Interviewer: A charged glutamate sits among the hydrophobic side chains of one helix at this site, on the helicase ATP-binding domain of the human ATP-dependent RNA helicase DDX18.

The target sequence is: IRPLLEGRDLLAAAKTGSGKTLAFLIPAVELIVKLRFMPRNGTGVLILSPTRELAMQTFGVLKELMTHHVHTYGLIMGGSNRSAEAQKLGNGINIIVATPGRLLDHMQNTPGFMYKNLQCLVIDEADRILDVGFEEELKQIIKLLPTRRQTMLFSATQTRKVEDLARISLKKEPLY

The starting nanobody is: DVQLVESGGGLVQPGGSLRLSCAASGFTIRDAGVGWFRQAPGKEREFIGAILSYSDIAYYEVSEKGRFTISRDNSKNTLYLQMNSLRPEDTAVYYCAAILFEELIYFEWYWGQGTLVTVSS

How do they meet?

Designer: All the structures and binding effects here are computed predictions, not laboratory measurements. Numbering runs sequentially along each chain, without an antibody scheme. That glutamate, target Glu30, hydrogen-bonds to the binder's Ser53 and the backbone of its Gly33. Nearby, the binder's Phe47, Leu52, Ile99 and Trp109 cover target Leu22, Ala23, Ile26 and Pro27. Each round is compared with the baseline, the best design so far.

Interviewer: Binder Trp109, in CDR3, rests on target Ile26 and Pro27 and hydrogen-bonds to the Ala23 backbone. Does W109F compromise binding relative to the baseline?

Designer: No, it is predicted to match it. Phenylalanine keeps Pro27 but loses Ile26 and lacks the ring NH for the hydrogen bond. New contacts elsewhere may compensate. The baseline stays.

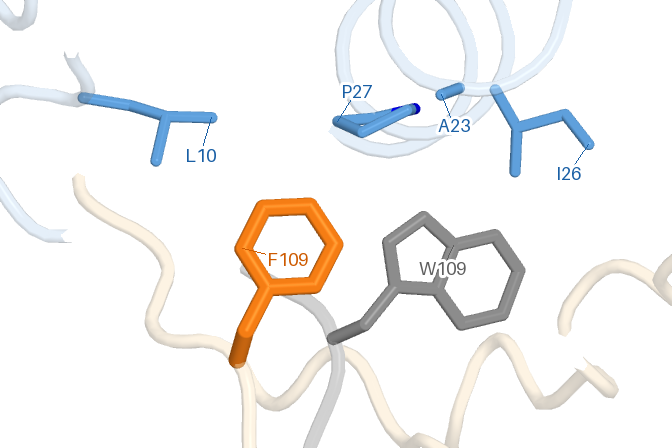
W109F beside target Ala23, Ile26 and Pro27, with the old side chain gray, the new one orange and target residues blue. In every panel, a dashed line is a polar contact in that particular model; the text counts only contacts that most of the models share.

Interviewer: Binder Phe107, also in CDR3, contacts target Pro27, Leu31, Cys120, Gln150 and Met152. Quick sanity check on F107W: gain, loss, or wash?

Designer: A predicted wash, so it isn't kept. The larger ring reaches target Phe24 and Val122 but leaves Leu31, and the binder shifts, apparently trading one fit for another.

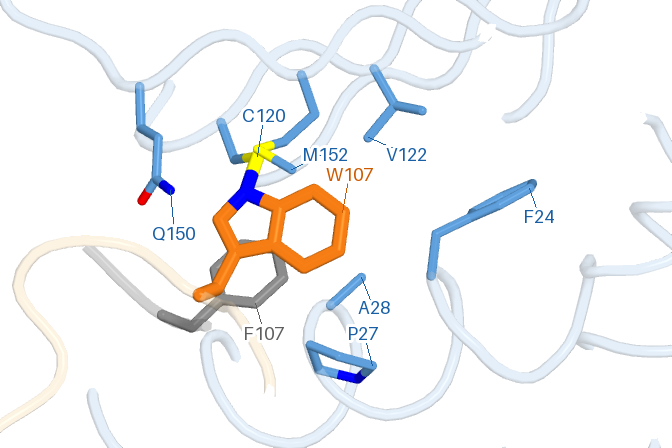
F107W among target Phe24, Pro27, Cys120, Val122, Gln150 and Met152.

Interviewer: Its neighbour Tyr106 lies against target Gln150 and Leu175. Does Y106V weaken the interaction?

Designer: No, the modelled interaction is essentially unaffected. Valine touches target Leu31 and Gln150, and the backbone hydrogen bond to Gln150 passes to it from binder Phe107. The ring seems dispensable, but the baseline stands.

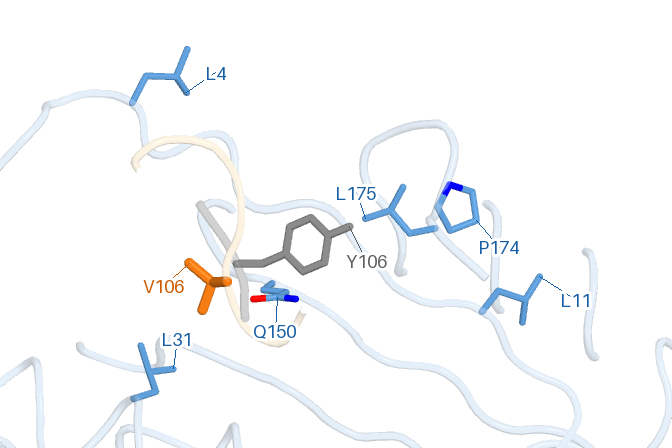
Y106V near target Leu31, Gln150 and Leu175.

Interviewer: Now Tyr106 changes along with CDR3's Leu104, which has no consistent target contact. Is L104P+Y106R deleterious to binding?

Designer: No; it is predicted to be advantageous, and the pair enters the baseline. Pro104 only grazes target Glu6, while Arg106 brushes Leu4, Glu6, Gly7 and Gln150. Binder Phe107 adds target Ala28. Proline may stiffen the loop and arginine may suit the nearby acid, but these light contacts explain little, and neither replacement can be credited alone.

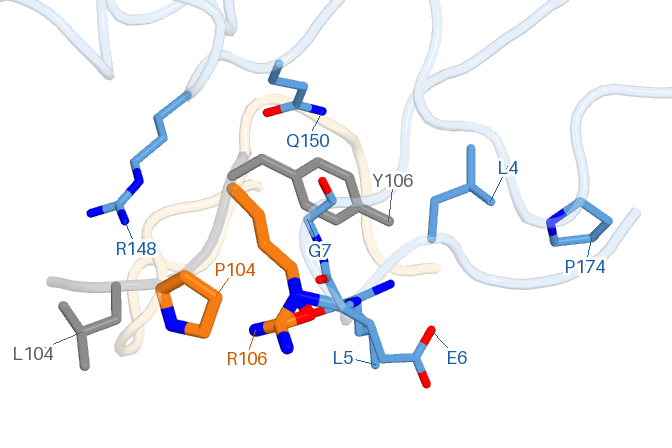
L104P+Y106R near target Leu4, Glu6, Gly7 and Gln150.

Interviewer: Binder Phe107 now fills a largely hydrophobic patch that includes target Pro27, Ala28, Leu31, Val45, Val122 and Met152. True or false: F107N binds less tightly than the baseline.

Designer: False; predicted binding is roughly equal. Asparagine retains Pro27 and Leu31 and hydrogen-bonds to target Gln150. The contacts don't explain why losing so much packing is tolerated. Phenylalanine stays.

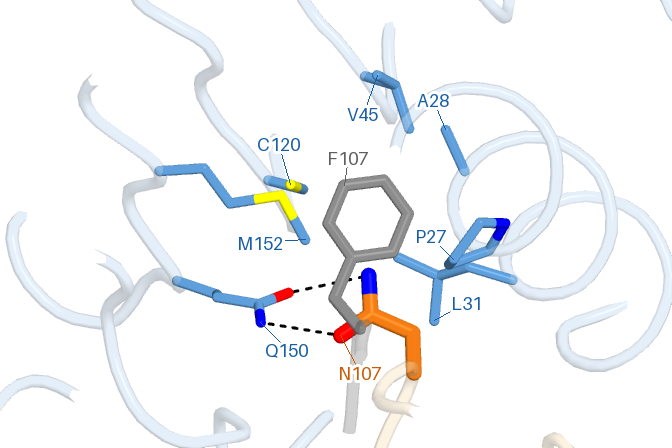
F107N with target Pro27, Leu31, Gln150 and Met152.

Interviewer: In CDR3, Glu103 has no lasting contact, while Trp109 still holds target Ala23, Ile26 and Pro27. Describe the predicted consequence of E103G+W109F.

Designer: Decline. Gly103 skims target Tyr176, and Phe109 meets Leu10 and Pro27 without the Ala23 hydrogen bond. The bond from binder Gly33 to target Glu30 also goes, as does some of binder Phe47's packing. W109F alone is neutral on the starting design, so glycine's flexibility, the combination or the altered loop could be responsible. Neither is kept.

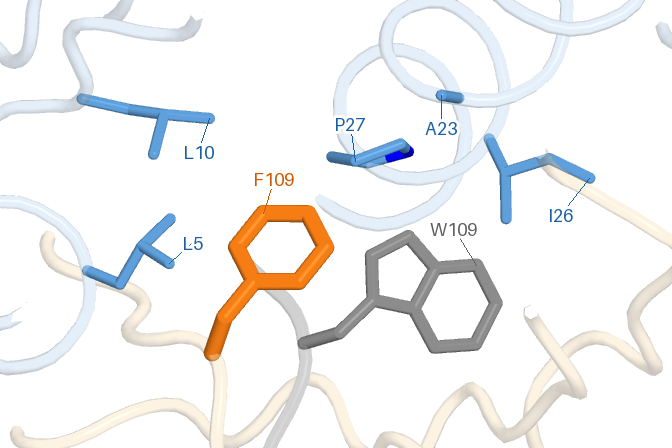
W109F with target Leu10, Ala23, Ile26 and Pro27.

Interviewer: Back to binder Phe107 in its hydrophobic patch. Does F107L compromise binding?

Designer: No, the prediction matches the baseline, which stays. Leucine keeps target Pro27, Ala28, Leu31, Cys120 and Met152, plus the backbone bond to Gln150. An aromatic ring appears optional here.

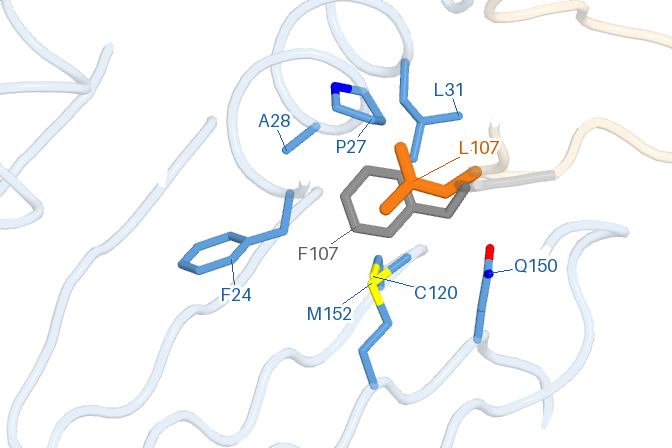
F107L among target Pro27, Ala28, Leu31, Cys120 and Met152.

Interviewer: Binder Gly33, in CDR1, bonds through its backbone to target Glu30. Is G33H a gain, loss, or wash?

Designer: A large predicted loss, and it is discarded. No reliable bound arrangement emerges, so there are no new contacts to trust. Glycine probably allows a close approach to the helix that leaves no room for a histidine ring.

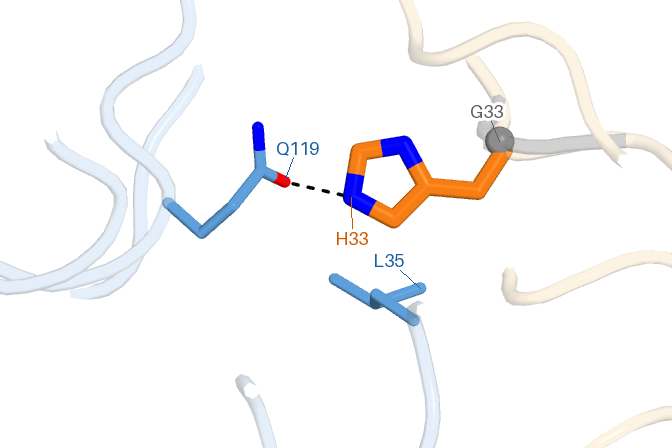
G33H with target Leu35 and Gln119, the old binder laid onto the new pose.

Interviewer: In CDR3, Phe101 leans on target Glu30, Leu31 and Lys34, and Tyr110 has no regular partner. Does F101D+Y110W weaken the interaction?

Designer: Yes, it weakens the computed interaction, so both are dropped. Asp101 forms a salt bridge with Lys34 but leaves Glu30 and Leu31, and binder Gly33 loses its hydrogen bond. Trp110 finds no steady contact either. An exposed charge pair may not repay the lost packing, though the two replacements aren't separated.

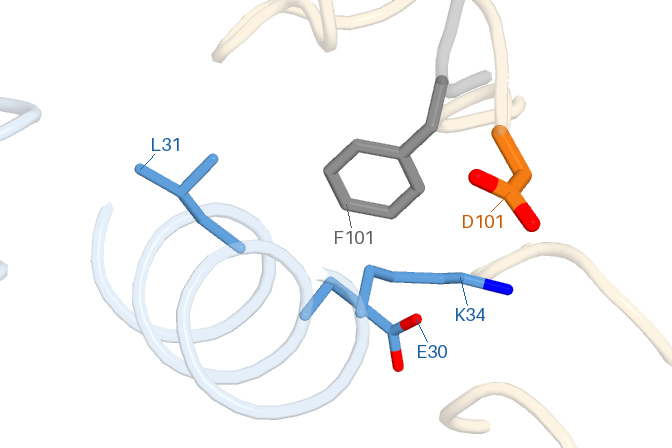
F101D beside target Glu30, Leu31 and Lys34.

Interviewer: Binder Ser53, in CDR2, hydrogen-bonds to target Glu30 through both backbone and side chain. Is S53R deleterious?

Designer: No, it is predicted to be neutral, and serine remains. Arginine keeps the backbone bond and forms a salt bridge with Glu30, but sits near the positive target Lys34. Attraction and repulsion plausibly cancel.

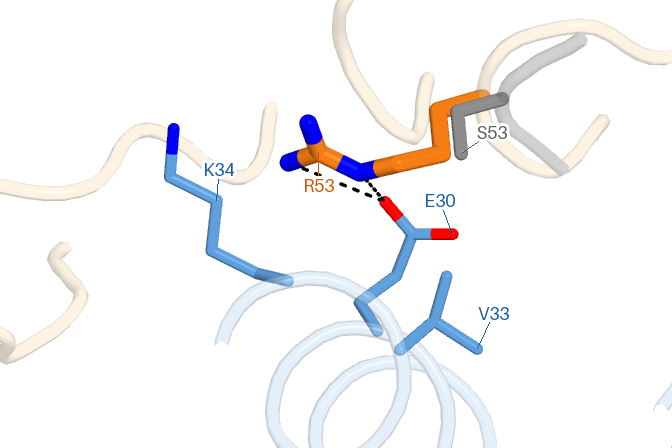
S53R near target Glu30, Val33 and Lys34.

Interviewer: Binder Asp31, in CDR1, makes a backbone hydrogen bond to target Lys34. True or false: D31N binds less tightly.

Designer: False; modelled binding is about equal, and the baseline holds. Asparagine makes the same backbone bond, suggesting the charge matters little. Binder Gly33 loses its bond to target Glu30 here too, so that loss isn't always costly.

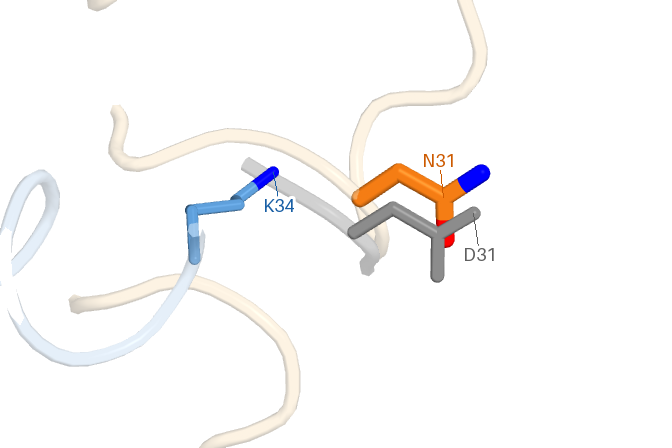
D31N beside target Lys34.

Interviewer: Binder Arg106 lightly touches target Leu4, Glu6, Gly7 and Gln150. What is the predicted consequence of reverting it with R106Y?

Designer: None. Tyrosine lies against Gly7 and Gln150 and hydrogen-bonds to the Gly7 backbone. Since binder Pro104 is still present, this points to proline as the likelier source of the pair's earlier gain. Arg106 stays.

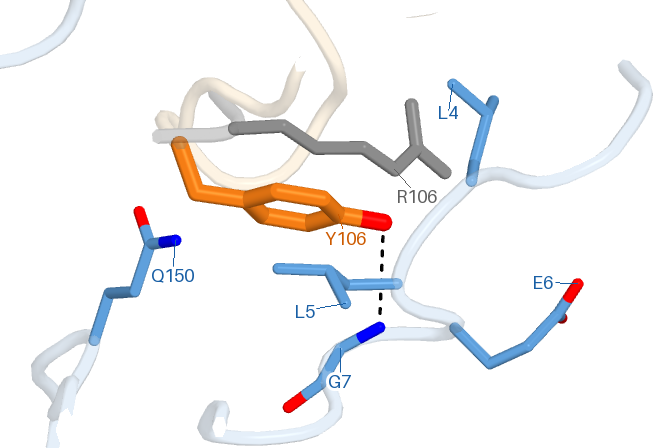
R106Y near target Leu4, Glu6, Gly7 and Gln150.

Interviewer: Binder Glu108, in CDR3, only grazes target Leu4, Arg8, Pro27 and Gln150. Does E108Y compromise binding?

Designer: No, it's a slight predicted improvement, and it is carried forward. Tyrosine settles against target Glu6 and Gly7, although binder Phe107 loses target Ala28 and binder Trp109 loses Ile26. A neutral ring may suit this partly hydrophobic surface better than an acid does.

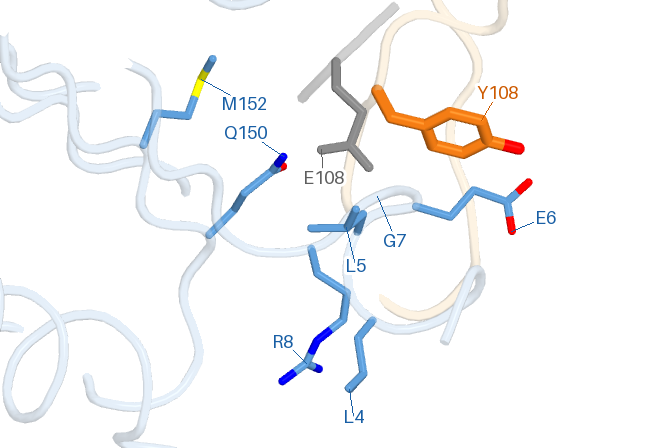
E108Y near target Leu4, Glu6, Gly7, Arg8 and Gln150.

Interviewer: On this baseline, binder Phe107 contacts target Pro27, Leu31, Cys120, Gln150 and Met152. F107W again: gain, loss, or wash?

Designer: A predicted gain, and it joins the baseline. Tryptophan contacts just Leu31 and Gln150 and lacks the backbone bond, so its own contacts don't explain the result. The same replacement is neutral on the starting design, which suggests that its value depends on the surrounding loop.

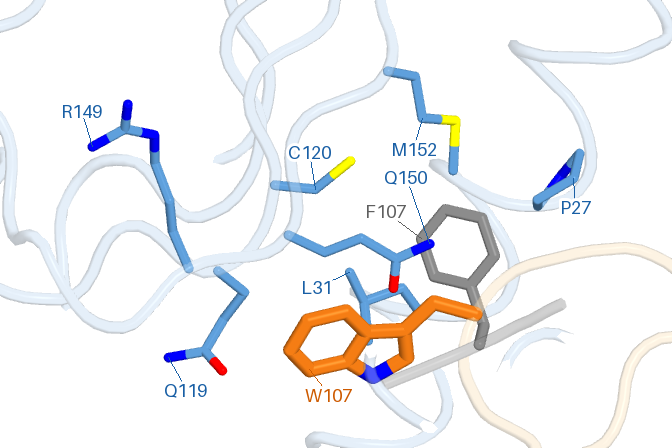
F107W with target Pro27, Leu31, Cys120, Gln150 and Met152.

Interviewer: Binder Tyr59, in CDR2, rests on target Leu65. Does Y59W weaken the interaction?

Designer: Yes, the modelled interaction weakens, so tyrosine stays. Tryptophan adds target Glu64 and His68, but binder Gly33 loses its bond to target Glu30 and new framework contacts appear. The extra bulk may nudge the binder out of its preferred seating.

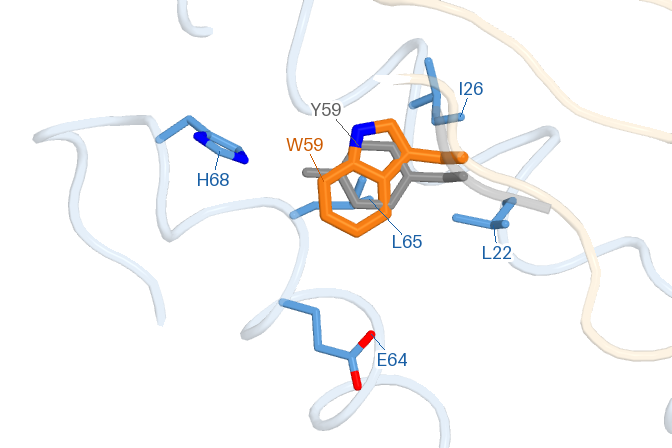
Y59W beside target Glu64, Leu65 and His68.

Interviewer: Which design comes out best overall?

Designer: The one carrying L104P+Y106R+F107W+E108Y. It is predicted to bind far better than the start, with moderate confidence in the interface.

Its sequence is: DVQLVESGGGLVQPGGSLRLSCAASGFTIRDAGVGWFRQAPGKEREFIGAILSYSDIAYYEVSEKGRFTISRDNSKNTLYLQMNSLRPEDTAVYYCAAILFEEPIRWYWYWGQGTLVTVSS

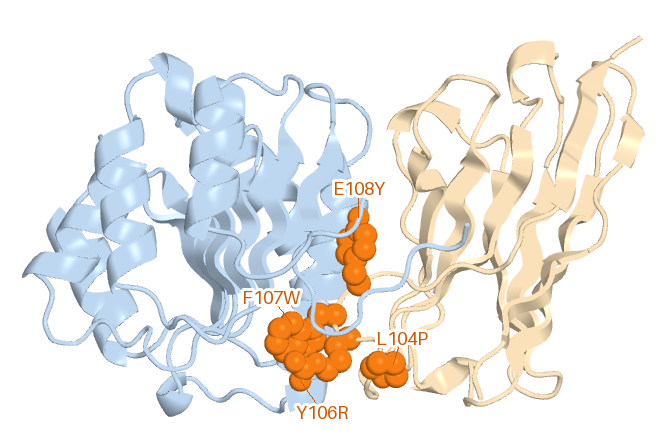
The whole final complex, with the target pale blue, the binder pale orange and side chains that differ from the start as orange spheres.

Interviewer: So what does this target want from a binder?

Designer: The predictions favor a close polar fit around target Glu30, from binder Gly33 and Ser53, surrounded by hydrophobic cover. The binder's Phe37, Phe47, Leu52, Ile99, Phe101 and Trp109 supply that cover along the target helix from Leu22 to Lys34, with binder Tyr59 on target Leu65.

In CDR3 they favor proline at 104 and aromatic residues at 107 and 108. In the final complex Trp107 meets target Leu31 and Gln150, while Tyr108 lies on target Leu5, Leu10, Pro27 and Met152, taking over part of the surface that binder Phe107 covers at the start. Binder positions 31, 53 and 106 tolerate the alternatives tried.

Above all, the predictions argue against bulk at binder position 33. They also disfavor tryptophan at 59 and the pairs E103G+W109F and F101D+Y110W. Extra contacts or a new salt bridge don't guarantee better predicted binding, so each side chain has to be judged together with its neighbours.